The target is UPF0235 protein I41_22830 from Pirellulales, or possibly one domain of it.

Target sequence: MTPLESHPQGAVIRVKARPGARRNALAGHHDGALRVDVTAAPEKGKANDAIIVLLAKSFGIAKSSIELISSPANPQKRFLLAGVDLAAVEKRLSELL

The site comprises a helical stretch from V53 to F59, the G60–S65 segment that follows, a strand and loop at A82–D85, and a second helix bearing A88, V89 and R92. The binder is a nanobody of 118 residues, numbered sequentially along the chain rather than by an antibody scheme.

Starting nanobody: QVQLQESGGGLVQPGGSLRLSCAASGSISSILGMGWYRQVPGKERELVATISIVGLTQFADSARGRFTISRGNAKNTVYLQMNNLKPEDTAVYYCWSYLSDDDDDETWGQGTQVTVSS

Predicted complex (target, then binder):
Amino acid sequence: MTPLESHPQGAVIRVKARPGARRNALAGHHDGALRVDVTAAPEKGKANDAIIVLLAKSFGIAKSSIELISSPANPQKRFLLAGVDLAAVEKRLSELL
Amino acid sequence: QVQLQESGGGLVQPGGSLRLSCAASGSISSILGMGWYRQVPGKERELVATISIVGLTQFADSARGRFTISRGNAKNTVYLQMNNLKPEDTAVYYCWSYLSDDDDDETWGQGTQVTVSS
Repeated sequence: MTPLESHPQGAVIRVKARPGARRNALAGHHDGALRVDVTAAPEKGKANDAIIVLLAKSFGIAKSSIELISSPANPQKRFLLAGVDLAAVEKRLSELL
Repeated sequence: QVQLQESGGGLVQPGGSLRLSCAASGSISSILGMGWYRQVPGKERELVATISIVGLTQFADSARGRFTISRGNAKNTVYLQMNNLKPEDTAVYYCWSYLSDDDDDETWGQGTQVTVSS
């Protein structure tokens, strides 16, 4: 049920976005994905960029170390968090939710 | 505004150790994370190690196991302990900080040279 999985380069987080929200926020998780509210429109990668910024700020890591690894249009979004330990990210995520 | 001041670079033989320090000043309440990148001439800056304000760490594969990163208590200082240094670690090392500001969310130090040579 965790939205997190191990990756050779760090950890992957699965995200389901709700674009057009009032604010950018982590909104819990459901069905193995982190729910994320973003103010950005759903088009042309704007929501994806907003998710990267939100994750970077939430975990305190560089935006450049976060990479969308699923196709940009895929609503089941997968982001690589490079260089992190999975257990530490799991702990931090539980503190944020 | 956050300013970063580095120290601790220098020349060391292979297998040696160095400790880099970086102190942040200014609007330090905006800091979300700090750490170190390095750059070899002609290449892009690459992450070495970071630590967030809650203690979450990142390491490049080349640094994991040899380098450790820590924060000073309430002083907004980050330390990079580099052990078992190799010639491939020769680079300019930049202190980096990630900030809560939406528009200016990163700041960098001036860089300190680390040279590993026999």

All structures and binding effects here come from computation, not measurement. Each round mutates the parent sequence, meaning the best design so far, and is compared with it.

## Round 1: T57E and Y98Q

Binder T57 in CDR2 only grazes target G83–D85, while Y98 in CDR3 packs on target A56, K57 and G60. Our calculations indicate that T57E with Y98Q is neutral toward complex formation, so the parent stays. The glutamate remains peripheral, and the glutamine touches the target lightly. An aromatic ring at 98 seems dispensable.

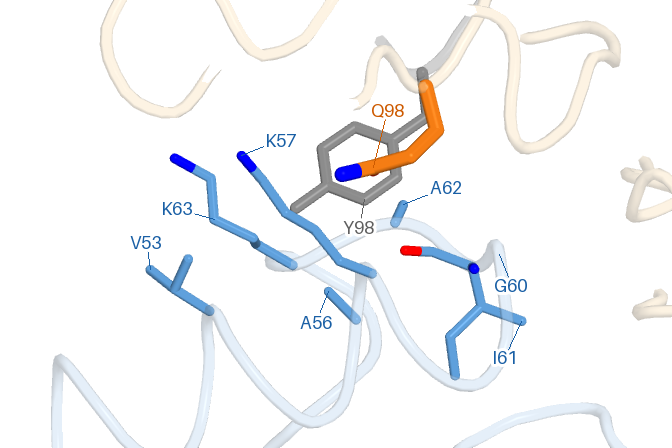
Y98Q near target A56, K57 and G60, with the old side chain gray, the new one orange and target residues blue. In every panel, a dashed line is a polar contact in that particular model; the text counts only contacts that most of the models share.

## Round 2: S52G and D102T

Binder S52 in CDR2 rests on target G60, and D102 in CDR3 forms a salt bridge with target K57. For the S52G/D102T variant, the modelled interface binds worse and is set aside. The glycine hardly reaches G60, and the threonine has no steady contact. Lost packing, lost charge pairing or both could be responsible.

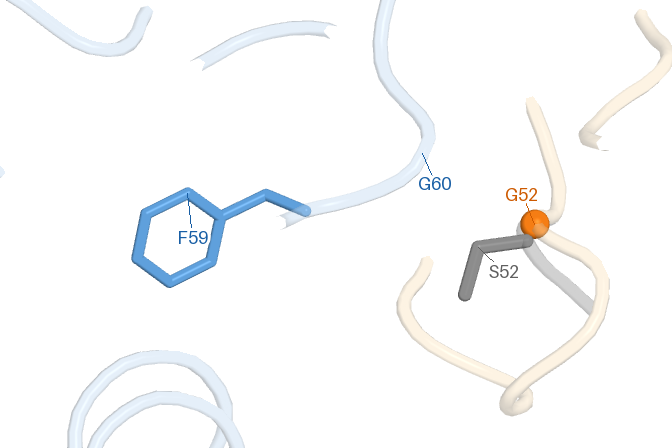
S52G beside target F59 and G60.

## Round 3: D101T

Binder D101 in CDR3 hydrogen-bonds to target K57 through its backbone. The D101T binder should bind more avidly than the parent sequence, and it becomes the new parent. The backbone bond persists. Elsewhere, binder framework residue Y37 gains a hydrogen bond to target S64, and binder L56 and Y98 gain packing on target V84 and K63, respectively. The benefit looks indirect, perhaps through a better-seated loop.

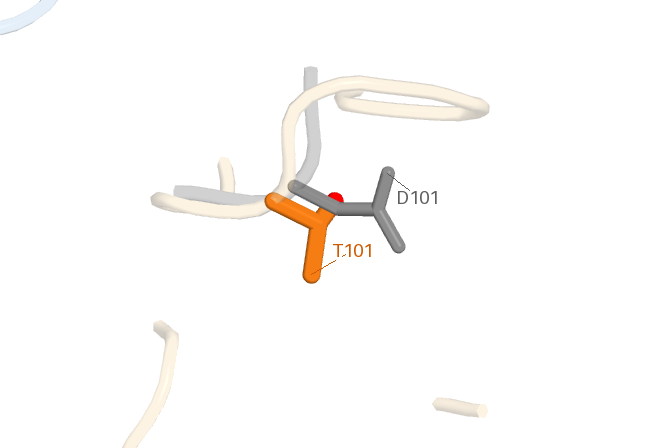
D101T, with no target residue close enough to be drawn.

## Round 4: S52T

S52T adds a methyl group to the binder serine lying against target G60. Binding is expected to decrease sharply, and serine is kept. Threonine still packs on G60, but the contacts gained in round 3 disappear. A branched side chain this close to the target backbone may shift the whole binder.

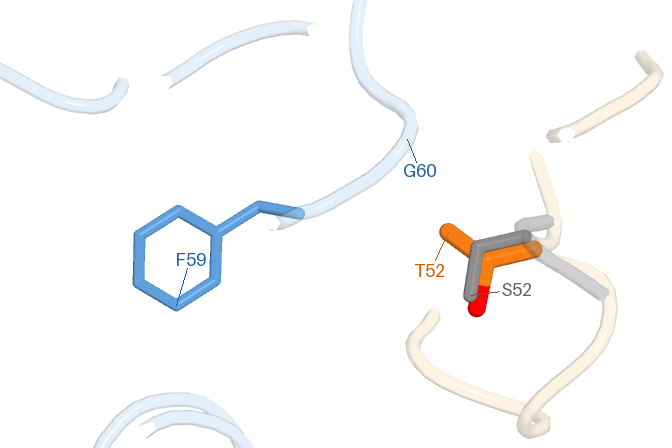
S52T beside target F59 and G60.

## Round 5: F59Y and D105F

Binder F59 in CDR2 makes a backbone-to-backbone hydrogen bond with target G83, and D105 in CDR3 now forms salt bridges with target K57 and K63. After F59Y and D105F, the binder shows a large predicted loss in affinity, so neither is retained. The tyrosine preserves the backbone bond, while F105 merely packs on K63. Losing the charge pairing is the likelier cause, though the mutations are not separated.

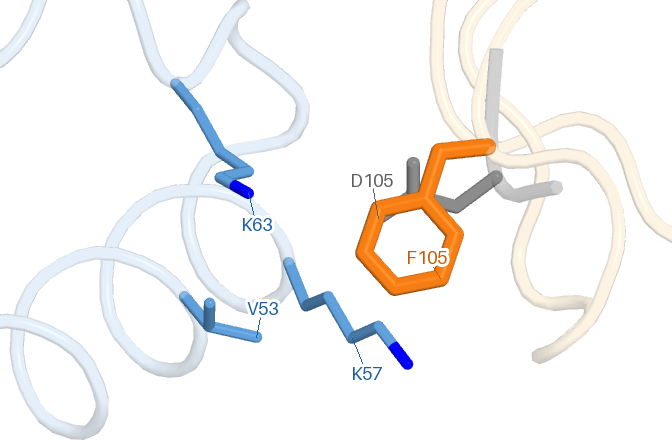
D105F near target V53, K57 and K63.

## Round 6: L56N

Binder L56 in CDR2 packs on target V84, A88 and V89. Our calculations indicate that L56N strongly disfavors complex formation, and leucine stays. The variant has no reliable docked arrangement. Asparagine is about the size of leucine, but its amide would probably give up water without finding partners on this nonpolar patch.

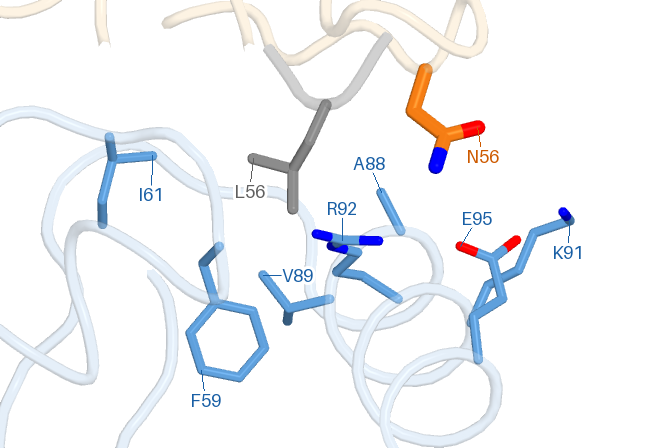
L56N with target F59, A88, V89 and R92.

## Round 7: L32T

Binder L32 in CDR1 packs on target K57. For the L32T variant, the interface is predicted to bind far worse, leaving the parent unchanged. Threonine loses K57 and only brushes target G60, and the bond from binder Y37 to target S64 goes too. Leucine probably covers the hydrocarbon stem of the lysine, which threonine is too short to do.

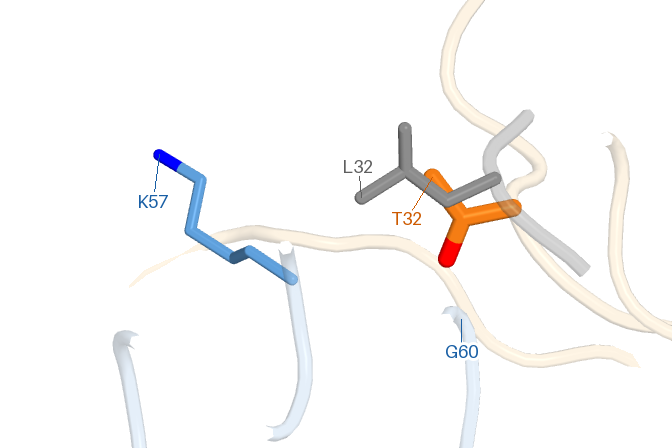
L32T near target K57 and G60.

## Round 8: L32R

L32R replaces the same leucine, lying on target K57, with a long, positively charged side chain. This binder should bind far less avidly than the parent sequence, and it is dropped. Arginine also leaves K57 for a glancing touch on G60. Length alone evidently does not suffice, and like charges may repel. Both substitutions point to a need for nonpolar packing.

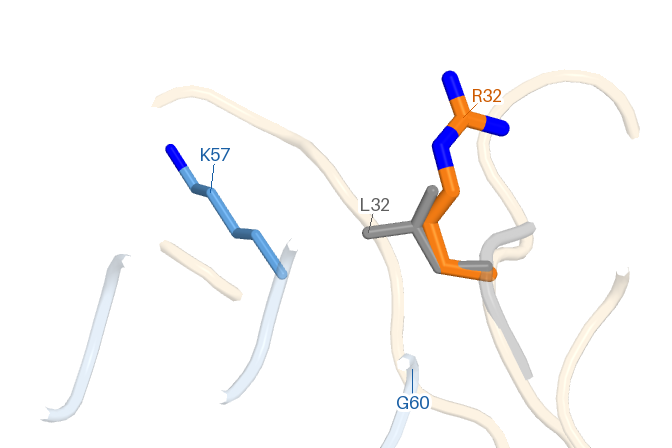
L32R near target K57 and G60.

## Round 9: L56I and D105F

L56I reshapes the binder leucine on target V84, A88 and V89, while D105F removes the aspartate paired with target K57 and K63. Binding is expected to fall steeply, so the parent stands. Isoleucine keeps the patch and also reaches target F59 and R92, but F105 finds no stable contact. D105F is shared with round 5, which casts suspicion on it without clearing isoleucine.

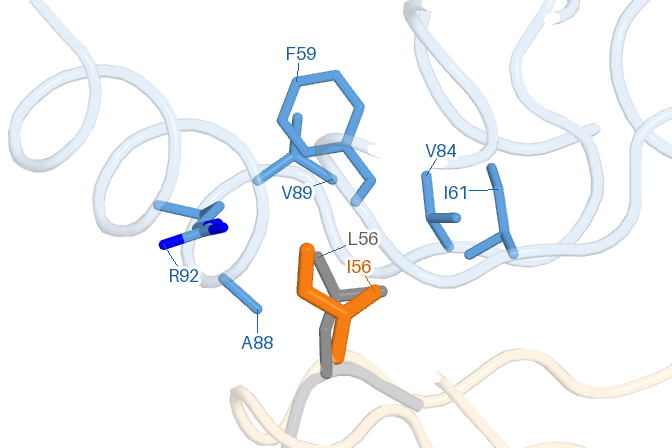
L56I among target F59, V84, A88, V89 and R92.

## Round 10: W96F and Y98M

In CDR3, binder W96 packs on target A62, and Y98 on target A56, K57, G60 and K63. After W96F and Y98M, predicted affinity is on a par with the parent sequence, which is retained. Phenylalanine still covers A62, while methionine just skims target I61. A smaller ring appears adequate at 96, and the tyrosine again seems replaceable.

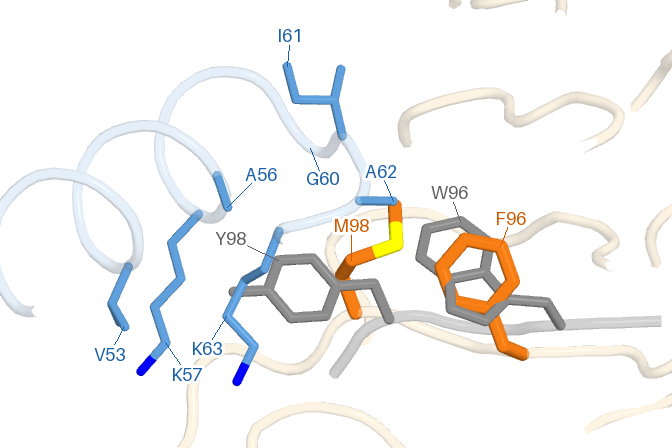
Y98M and W96F near target A56, K57, G60 and A62.

## Round 11: Q58N and Y98L

Binder Q58 in CDR2 packs on target I61 and V84 and hydrogen-bonds to target S65 and the A82 backbone. Binder Y98 lies against target A56, K57, G60 and K63. Our calculations indicate that Q58N with Y98L favors complex formation, and both are carried forward.

Asparagine keeps the A82 bond and packs on target G83 and V84, while leucine covers A56, K57 and G60. Binder D105 and E106 gain packing on target K57 and K63, respectively. The more compact side chains may seat the binder better, but neither can be credited alone.

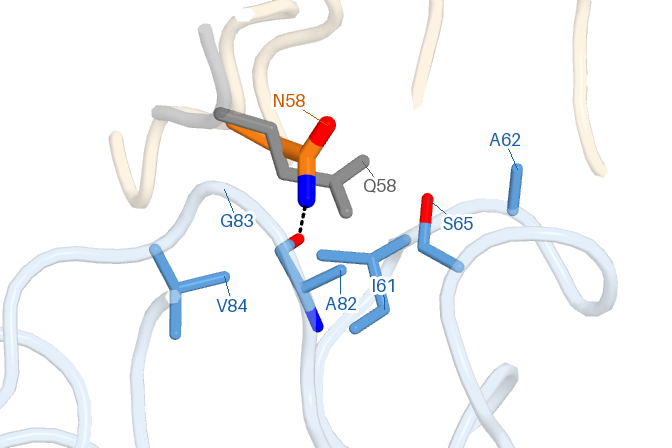
Q58N near target S65, A82, G83 and V84.

## Round 12: N58S and L98A

N58S shortens the binder residue bonded to target A82, and L98A trims the one covering target A56, K57 and G60. For this variant, the modelled interface binds far worse, and both mutations are discarded. No dependable pose emerges. Serine may fall short of the target backbone, and alanine may leave a gap.

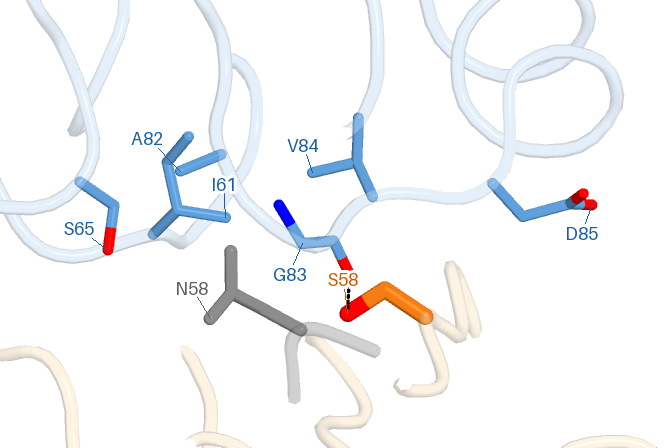
N58S near target S65, A82, G83 and V84.

## Round 13: F59L

Binder F59 meets target G83 backbone to backbone. The F59L binder should bind about as avidly as the parent sequence, so phenylalanine stays. Leucine makes the same hydrogen bond, as tyrosine does in round 5. A main-chain contact plausibly depends little on the side chain.

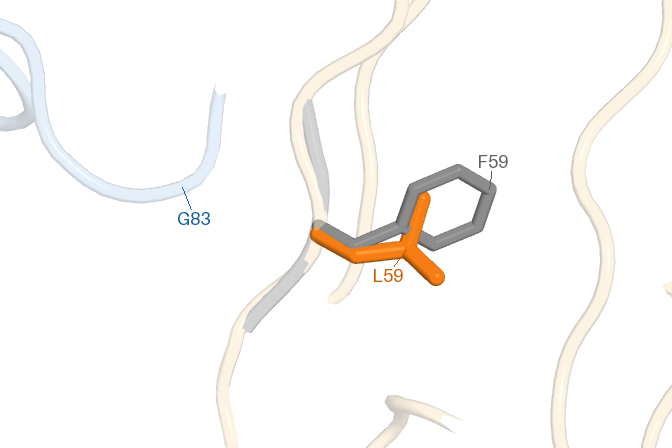
F59L beside target G83.

## Round 14: L32Q and L98A

Binder L32 and L98 both pack on target K57, with L98 also covering target A56 and G60. With L32Q and L98A, binding is expected to decrease greatly, and the leucines are kept. The complex cannot be placed with confidence. Stripping nonpolar cover from around K57 is a plausible cause, although either mutation might suffice.

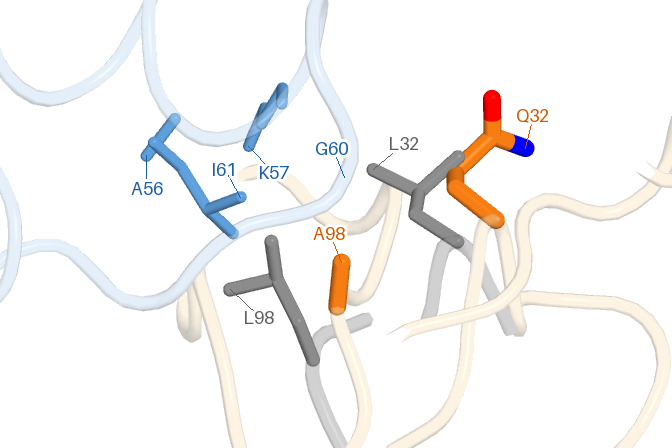
L98A and L32Q near target A56, K57 and G60.

## Round 15: W96I and D102Q

Binder W96 lies on target A62, while D102 by now only grazes target K57. After W96I and D102Q, the binder shows a large computed loss in affinity, and the parent is unchanged. Glutamine gains a backbone hydrogen bond to K57, but isoleucine has no lasting contact, and binder L98 moves from target A56 and K57 toward I61 and A62. Since phenylalanine is tolerated in round 10, position 96 may need a ring, though D102Q could contribute.

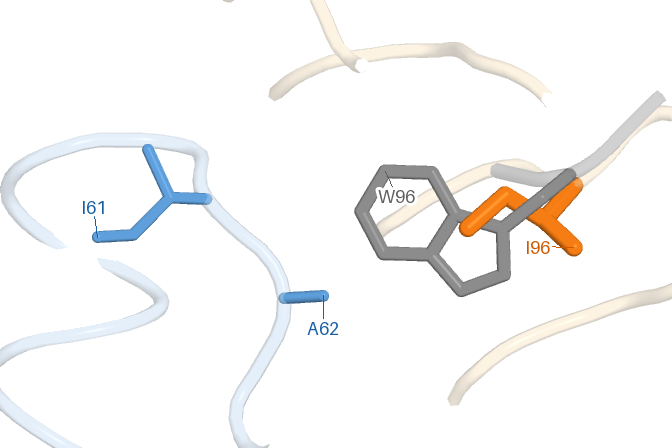
W96I near target I61 and A62.

## Round 16: L98P and L99K

Binder L98 packs on target A56, K57 and G60, and its neighbor L99 lightly touches K57. Our calculations indicate that L98P with L99K strongly disfavors complex formation, so neither is adopted. No convincing pose is found. Proline could distort CDR3, and lysine would bring positive charge near target K57.

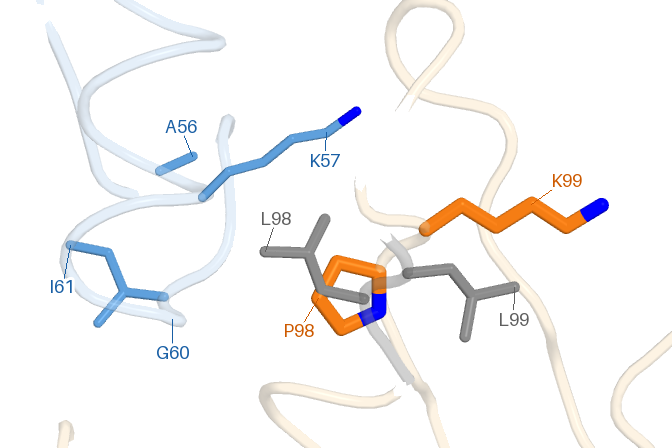
L98P and L99K laid onto the parent's pose, near target A56, K57 and G60.

## Round 17: V54W and T57K

In CDR2, binder V54 packs on target R92, and T57 brushes target G83 and V84. For the V54W/T57K variant, the interface is predicted to bind better, and both mutations are kept. Tryptophan spreads over target S58, F59 and R92, while the new lysine only skirts target G83–D85. The broad ring, well suited to lying against arginine, is the likelier contributor, but the lysine may help near acidic D85.

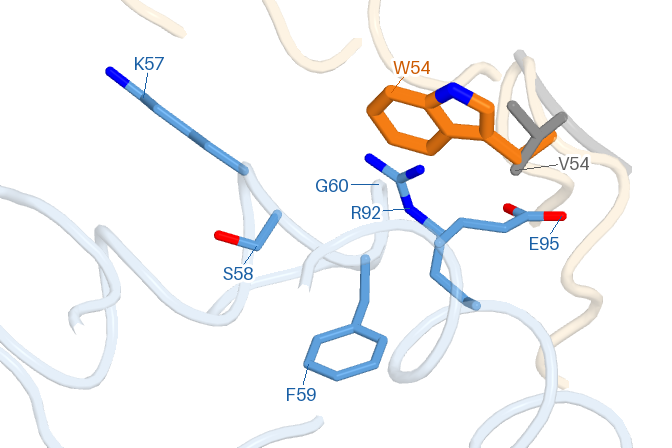
V54W near target S58, F59 and R92.

## What this target wants

The best design overall carries V54W, T57K, Q58N, Y98L and D101T. It has a confidently modelled interface and is predicted to bind far better than the starting nanobody.

Final nanobody: QVQLQESGGGLVQPGGSLRLSCAASGSISSILGMGWYRQVPGKERELVATISIWGLKNFADSARGRFTISRGNAKNTVYLQMNNLKPEDTAVYYCWSLLSTDDDDETWGQGTQVTVSS

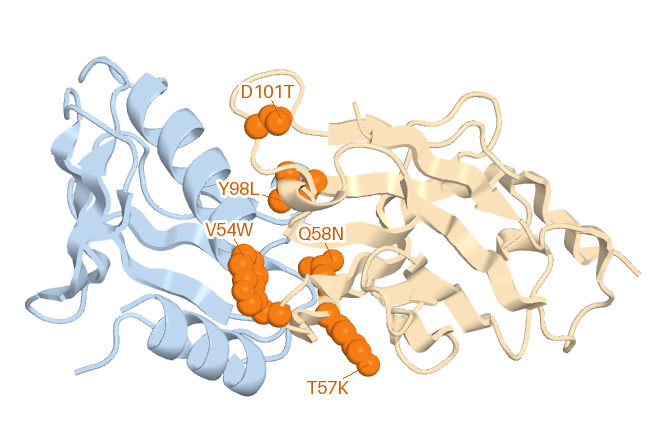
The final complex, with the target pale blue, the binder pale orange and side chains that differ from the start as orange spheres.

The predictions favor nonpolar cover at both ends of the site. Leucine at binder position 56 fits the patch around target V84, A88 and V89, with tryptophan at 54 extending over target F59 and R92. Leucines at 32 and 98 flank target K57, although 98 also tolerates glutamine, methionine and tyrosine. An aromatic residue at 96 covers target A62.

Among polar residues, the predictions favor serine at 52 against target G60, an amide at 58 for the target A82 backbone, threonine at 101, and aspartate at 105 for target K57 and K63. Binder position 59 works through its backbone, and 57 appears permissive.

The models argue against polar replacements at 32 or 56 and against threonine at 52. With less certainty, because they appear only in paired mutations, they also disfavor glycine at 52, isoleucine at 96, alanine or proline at 98, and loss of the negative charge at 105.